Editing a nanobody against a bacterial carrier domain-containing protein

The target was a carrier domain-containing protein from bacteria.

Target sequence: MTSRSPMKSELVSLIVKAVREVGELGSAPLPATMDGETPLFGREGFLDSLGLVTLMVAVEQAIEDELGVSVSLADERALSQRTSPYRTVGTLADYADSLIQAAV

Starting nanobody, numbered sequentially rather than by an antibody scheme: QVQLQESGGGLVQAGGSLRLSCAASGYTSGIYAMAWYRQAPGKEREFVAAIIVFGITDYADSVKGRFTISRDNAKNTVYLQMNSLKPEDTAVYYCAALQVRRHVIYDYWGQGTQVTVSS

The predicted pose of the binder on its target:
């Protein structure tokens, strides 16, 4: 099978699944439904710092398992962002996509 | 193994400032987050501040606007600048780090440094 670029909706689904698999990641219950606009971390987000790191690791694992690509979400490119890539499911998906595309 | 060493604690009058430092040593590759927690006598340890992935920060509501976390990657050192200190900030402050190796998360804790804020 040729490796193709994932659609954003595929990455959103992968992230949502990772959130559910790591269980309750903060003091608030998980949202019943999640999409690209669901806040993750920061204002209105449901993850604390440990929860965010746990999710980052789970998403990295899922990308490797499902797409065959090894990426690190703790990449220095996150430092150049004016808006946190970890704020919502959608911003995390966009960030993950950029890292996947940079991997040859 | 990561070792964490805190410094900078002490006694300070209310309204004053302190700067805590936490130096990480050993095998420090893969640190995704460093954080400060605190524990007052008779209370549970509580989150204070974290710095994630080279600059993403998070703060407990009780310290927002007064405390600032920062990191010097060249020295593997995290700082907590504590301004406008209040007696309720009195606690032992602990540094923590989360390291990721091969998709496994390892946590490490320092020994703690005492901060005492007097009226």
């Amino acid at each position: 099978m040729t490796s193709r670029s994932p659609m954003k909706s595929e990455l959103v689904s992968l992230i949502v699944k990772a959130v559910r698999e790591v269980g309750e990641l903060g003091s608030a219950p998980l949202p019943a439904t999640m999409d690209g606009e669901t806040p993750l971390f920061g204002r209105e987000g449901f993850l604390d710092s440990l929860g965010l790191v746990t999710l980052m690791v789970a998403v990295e694992q899922a990308i490797e398992d499902e797409l065959g690509v090894s990426v690190s979400l703790a990449d220095e490119r996150a430092l150049s962002q004016r808006t946190s890539p970890y704020r919502t499911v959608g911003t995390l998906a966009d960030y993950a996509d950029s890292l996947i595309q940079a991997a040859v | 193994q990561v070792q964490l060493q805190e410094s900078g604690g002490g006694l300070v009058q209310a309204g004053g400032s302190l700067r805590l430092s936490c130096a990480a040593s050993g095998y420090t590759s893969g640190i995704y987050a460093m954080a400060w927690y605190r524990q007052a006598p008779g209370k549970e340890r509580e989150f204070v501040a974290a710095i994630i992935v080279f600059g993403i920060t998070d703060y407990a509501d009780s310290v927002k606007g007064r405390f600032t976390i920062s990191r010097d990657n060249a020295k593997n050192t995290v700082y907590l600048q504590m301004n406008s200190l209040k007696p309720e900030d009195t606690a032992v402050y602990y540094c923590a780090a989360l390291q990721v190796r091969r998709h496994v998360i390892y946590d490490y804790w320092g020994q703690g440094t005492q901060v005492t804020v007097s009226s």

All structures and binding effects described here were inferred by computation, not observed in experiments.

The first design carried F54W in CDR2, where the binder's Phe54 had rested against target Glu76 and Leu79. Predicted affinity rose, and this became the baseline. Trp54 reached target Leu52, Met56, Leu73, Pro85, Tyr86 and Tyr95, hydrogen-bonding to the Leu73 backbone and, through its own backbone, to Glu76. The larger ring probably buried more of this mostly hydrophobic surface.

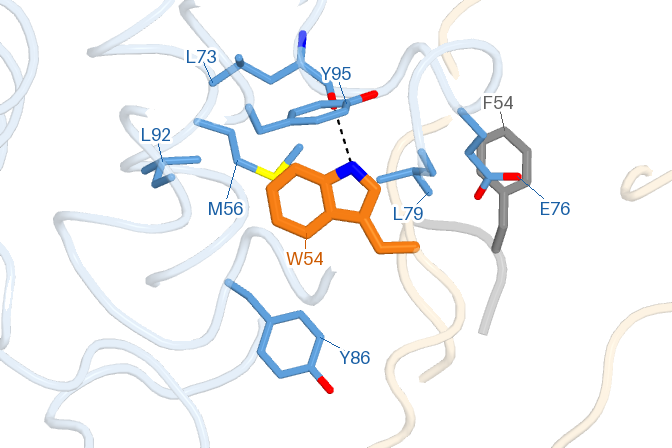
F54W near target Met56, Leu73, Tyr86 and Tyr95, with the old side chain gray, the new one orange and target residues blue. Only one of the repeated predictions is pictured each time, with dashes for its possible hydrogen bonds; a bond that most other predictions lack is treated as absent in the text.

In CDR3, H103L replaced a histidine that lay against target Glu60 and Gln61 and hydrogen-bonded to Glu64. The edit was predicted to be strongly deleterious. The model could no longer place the nanobody reliably, perhaps because leucine offered no hydrogen-bond donor to this acidic patch.

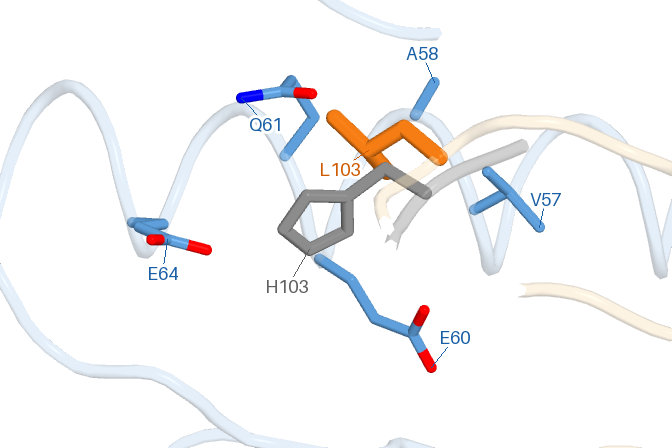
H103L overlaid on the baseline pose, beside target Glu60, Gln61 and Glu64.

V53Y changed the binder's Val53, a CDR2 residue touching target Met56 and Ala74. Predicted affinity fell sharply. Tyr53 found no stable partner, and although its neighbors gained some packing, binder Tyr32 lost its contacts with target Met56 and Glu60. The bulky ring may have shifted how the loops sat on the target.

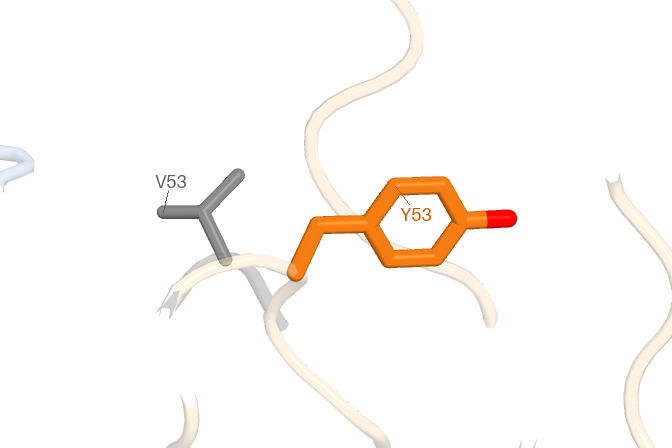
V53Y with the old binder overlaid on the new pose and no target residue near enough to draw.

Next, H103G removed the side chain that met target Glu60, Gln61 and Glu64. By the model, this design was much less likely to bind. No dependable pose emerged. Glycine could supply neither the packing nor the side-chain hydrogen bond, and it may also have loosened CDR3.

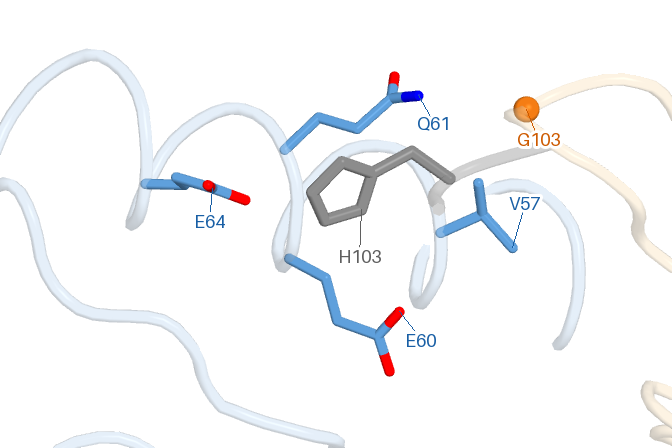
H103G with target Val57, Glu60, Gln61 and Glu64.

I56L and L98D came together. Binder Ile56 had contacted target Phe41 and Tyr86, while binder Leu98 had covered target Val53. The pair was predicted to be highly deleterious, and the binding geometry became uncertain. Burying a carboxylate against valine would be costly, but leucine's different branching could also have mattered, and neither edit was tried alone.

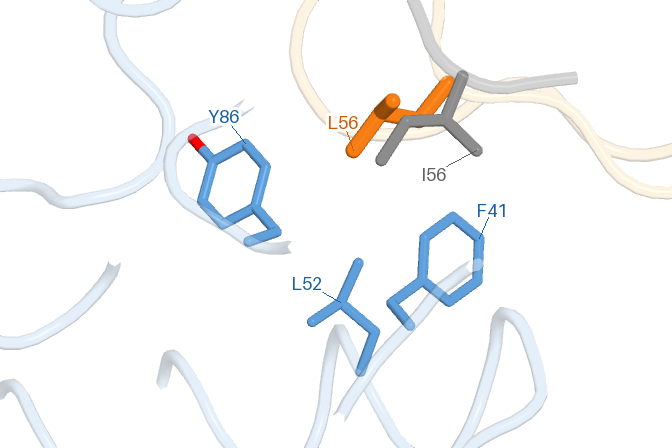
I56L with target Phe41, Leu52 and Tyr86.

H103W put a larger ring where the binder's histidine had engaged target Glu60, Gln61 and Glu64. Predicted affinity dropped steeply, and the complex could not be modelled with confidence. Tryptophan can donate a hydrogen bond, so a donor alone was apparently insufficient; its placement and the ring's size probably mattered too.

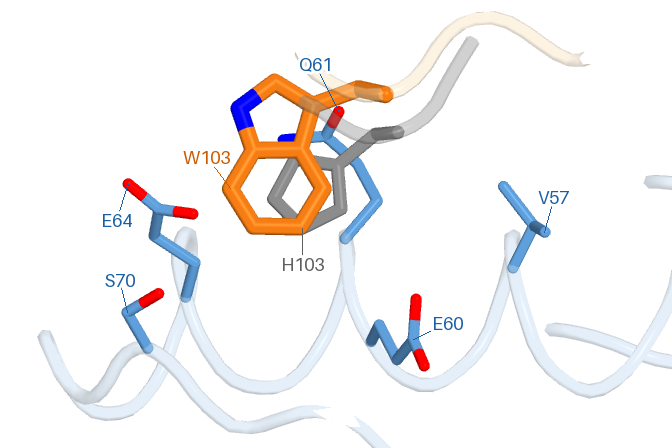
H103W overlaid on the baseline pose, near target Glu60, Gln61 and Glu64.

The next design combined A33M in CDR1 with V53P. Binder Ala33 had only grazed target Val53, and the binder's own Val53 had touched target Met56 and Ala74. The combination was predicted to be beneficial, and both edits joined Trp54 in the baseline. Met33 lay against target Ser49 and Val53, Pro53 met target Ala74 and Glu76, and binder Asp58 gained a hydrogen bond to target Ser49. Methionine may have filled a gap while proline stiffened CDR2, though their contributions could not be separated.

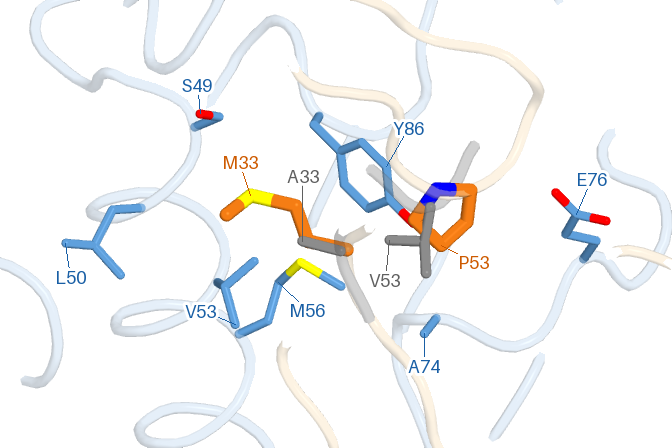
A33M and V53P with target Ser49, Val53, Ala74 and Glu76.

Y32F was then paired with T57S. Binder Tyr32 had nestled among target Val53, Met56, Val57, Glu60 and Ala74, hydrogen-bonding to Glu60 and Ser72, whereas binder Thr57 had merely brushed target Phe41. Predicted affinity fell a long way. Phe32 touched target Val53, Ala74 and Tyr86 without those hydrogen bonds, Ser57 made no lasting contact, and CDR2 contacts shifted. The missing tyrosine hydroxyl was a plausible cause, although the pairing left that unproven.

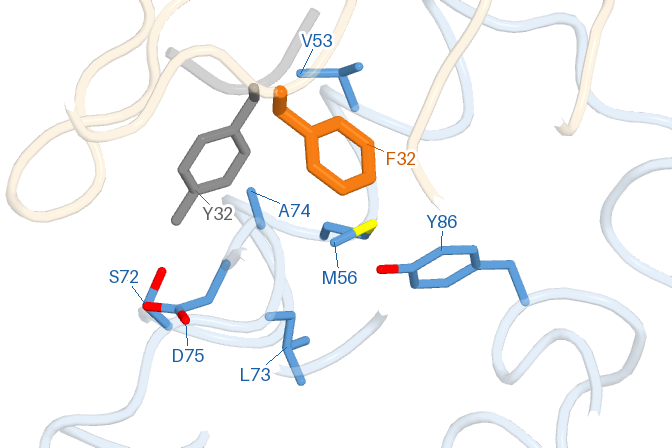
Y32F with target Val53, Met56, Ser72, Ala74 and Tyr86.

W54Y exchanged a tryptophan that, in this baseline, contacted target Glu76, Leu79, Pro85, Tyr86 and Tyr95, with a backbone hydrogen bond to Glu76. The model made this design more likely to bind, and it became the baseline. Tyr54 kept those interactions and added hydrogen bonds to target Tyr95 and the backbone of Asp75. A phenol seemed to suit a pocket with both hydrophobic walls and accessible polar groups.

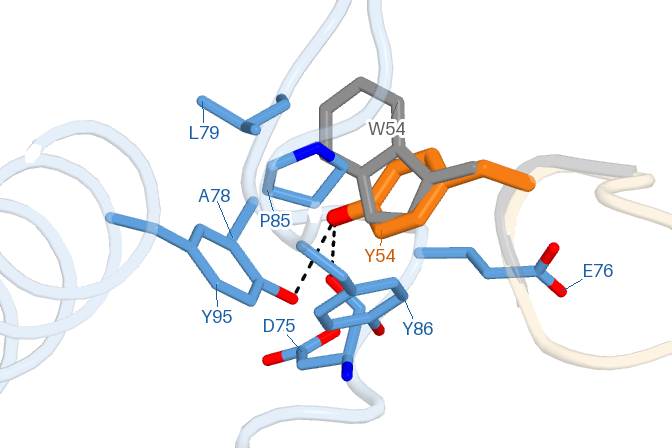
W54Y with target Asp75, Glu76, Leu79, Tyr86 and Tyr95.

Y32Q replaced the CDR1 ring that sat against target Val53, Met56, Glu60 and Ala74 and hydrogen-bonded to Glu60 and Ser72. The predicted effect was severely deleterious. Gln32 only skimmed target Val53 and Ala74, and CDR2 lost contacts with target Glu76 and Tyr86. A flexible amide apparently could not stand in for a rigid ring with a polar tip.

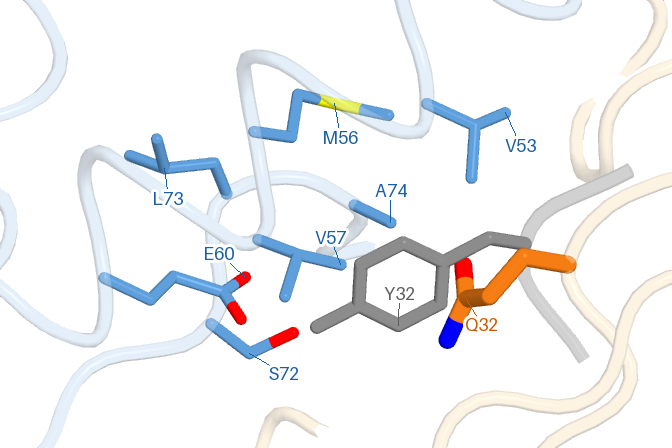
Y32Q with target Val53, Met56, Glu60, Ser72 and Ala74.

I52V and Y54W were made together. Binder Ile52 had leaned on target Phe41 and Tyr86, and Tyr54 had occupied the pocket around target Leu79 and Tyr95. Binding became far less likely, by the model, with no trustworthy pose. Because the previous baseline had docked with Trp54 and differed only at position 52, shortening the isoleucine probably added to the cost of losing tyrosine's hydrogen bonds.

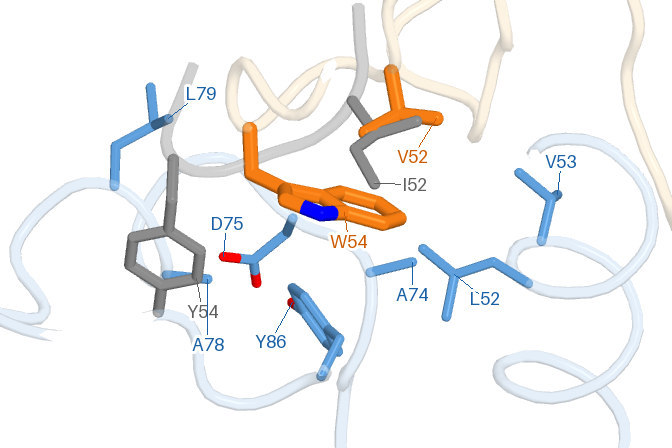
I52V and Y54W with target Leu52, Asp75, Leu79 and Tyr86.

Y54V removed the ring that contacted target Glu76, Leu79, Pro85, Tyr86 and Tyr95 and bonded to Asp75 and Tyr95. Predicted affinity fell. Val54 still found hydrophobic partners in target Ala74, Ala78, Leu79 and Tyr86, but made no hydrogen bonds and seemed too short to reach Pro85 and Tyr95.

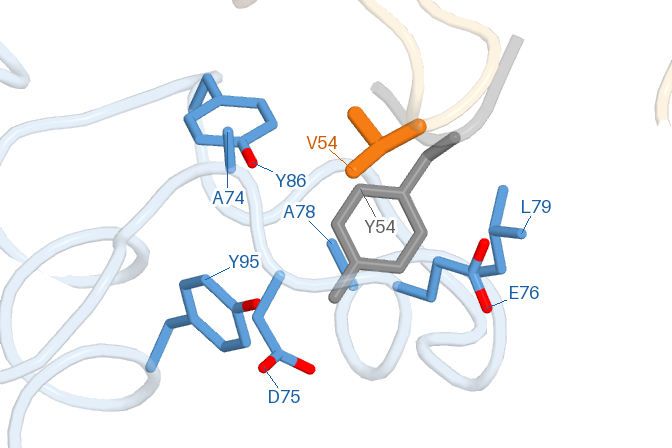
Y54V with target Ala74, Ala78, Leu79, Tyr86 and Tyr95.

With Y32H, an imidazole replaced the phenol that touched target Val53, Met56 and Ala74 and linked Glu60 with Ser72. This was predicted to be deleterious. His32 retained most of the packing and the bond to target Glu60, but lost the one to Ser72. Partial mimicry of tyrosine could explain why it cost less than glutamine had.

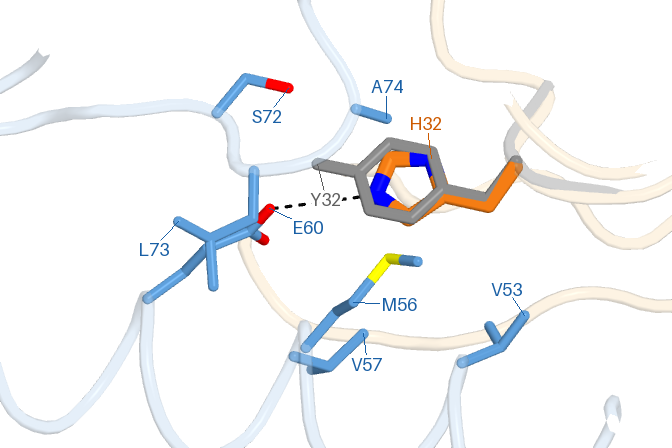
Y32H with target Val53, Met56, Glu60 and Ser72.

Another design joined Y54S to D58R. Binder Tyr54 had filled the pocket beside target Tyr86 and Tyr95, while Asp58 had touched target Phe41 and hydrogen-bonded to the side chain and backbone of Ser49. Predicted affinity plunged, and the model settled on no clear arrangement. Serine probably left the pocket unfilled, and arginine could not accept hydrogen bonds as aspartate had; either might have been responsible.

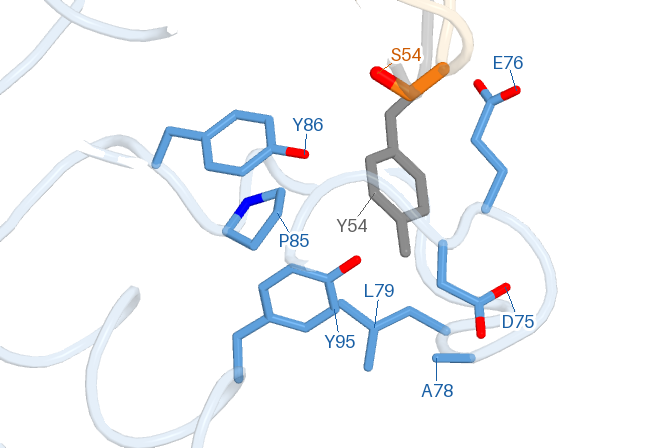
Y54S overlaid on the baseline pose, among target Asp75, Leu79, Tyr86 and Tyr95.

H103Y and I105P both altered CDR3, where His103 had faced target Glu60, Gln61 and Glu64, and Ile105 had covered target Val53 and Val57. Together they were predicted to be strongly deleterious. Tyr103 preserved the histidine's contacts, including the hydrogen bond, but Pro105 had no persistent partner and some CDR2 packing disappeared. That pointed toward proline, through lost packing or a distorted backbone, without clearing the tyrosine.

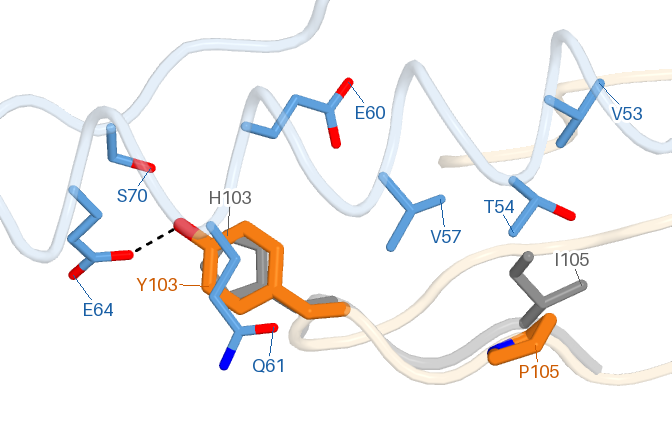
H103Y and I105P with target Val53, Val57, Glu60, Gln61 and Glu64.

G55R added a long, charged side chain where the binder's glycine had made only glancing contact with target Glu76. By the model, the design was less likely to bind. Arg55 formed no salt bridge or other steady contact, and binder Ile52 moved from target Phe41 and Tyr86 to Ser49 and Leu52. The CDR2 turn may have needed glycine's backbone freedom.

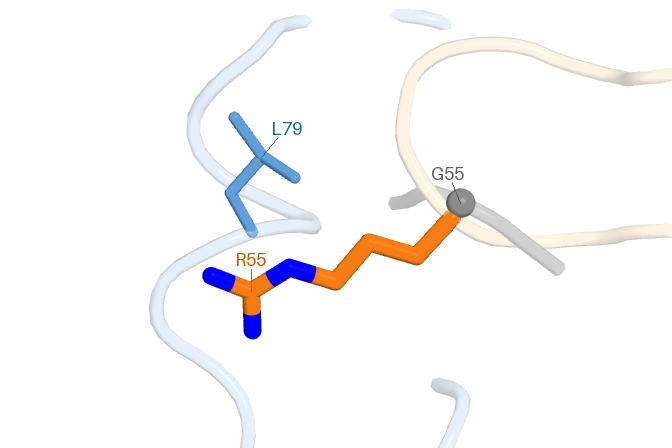
G55R with target Leu79.

The best design overall was the baseline established by W54Y. Relative to the start it carried A33M, V53P and F54Y, with much higher predicted affinity and a confidently modelled interface.

Final sequence: QVQLQESGGGLVQAGGSLRLSCAASGYTSGIYMMAWYRQAPGKEREFVAAIIPYGITDYADSVKGRFTISRDNAKNTVYLQMNSLKPEDTAVYYCAALQVRRHVIYDYWGQGTQVTVSS

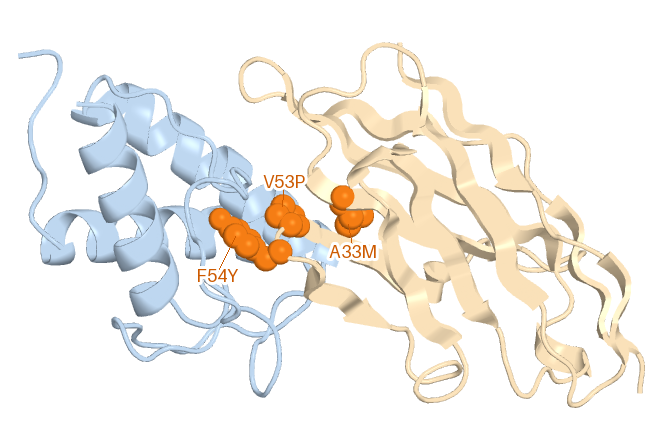
The final complex, with the target pale blue, the binder pale orange and side chains that differ from the start as orange spheres.

The predictions favored tyrosines at binder positions 32 and 54, each combining ring packing with hydrogen bonds: Tyr32 to target Glu60 and Ser72, and Tyr54 to target Tyr95 and the Asp75 backbone. Met33 and Pro53 were favored as a pair. At position 103, the model preferred histidine, a compact polar ring facing target Glu64, to leucine, glycine or tryptophan.

Around these, the favored binder kept Ile52 and Ile56 against target Phe41 and Tyr86, and the aliphatic Leu98, Val100 and Ile105 over the helix bearing target Val53 and Val57. Binder Asp58 hydrogen-bonded to target Ser49, and framework Arg71 formed a salt bridge with target Glu76. Evidence for these positions was weaker, since they were edited only in pairs or not at all. The predictions argued against shrinking either tyrosine or adding bulk as in V53Y and G55R, and, less certainly, against a charge at binder position 98, arginine at 58 or proline at 105.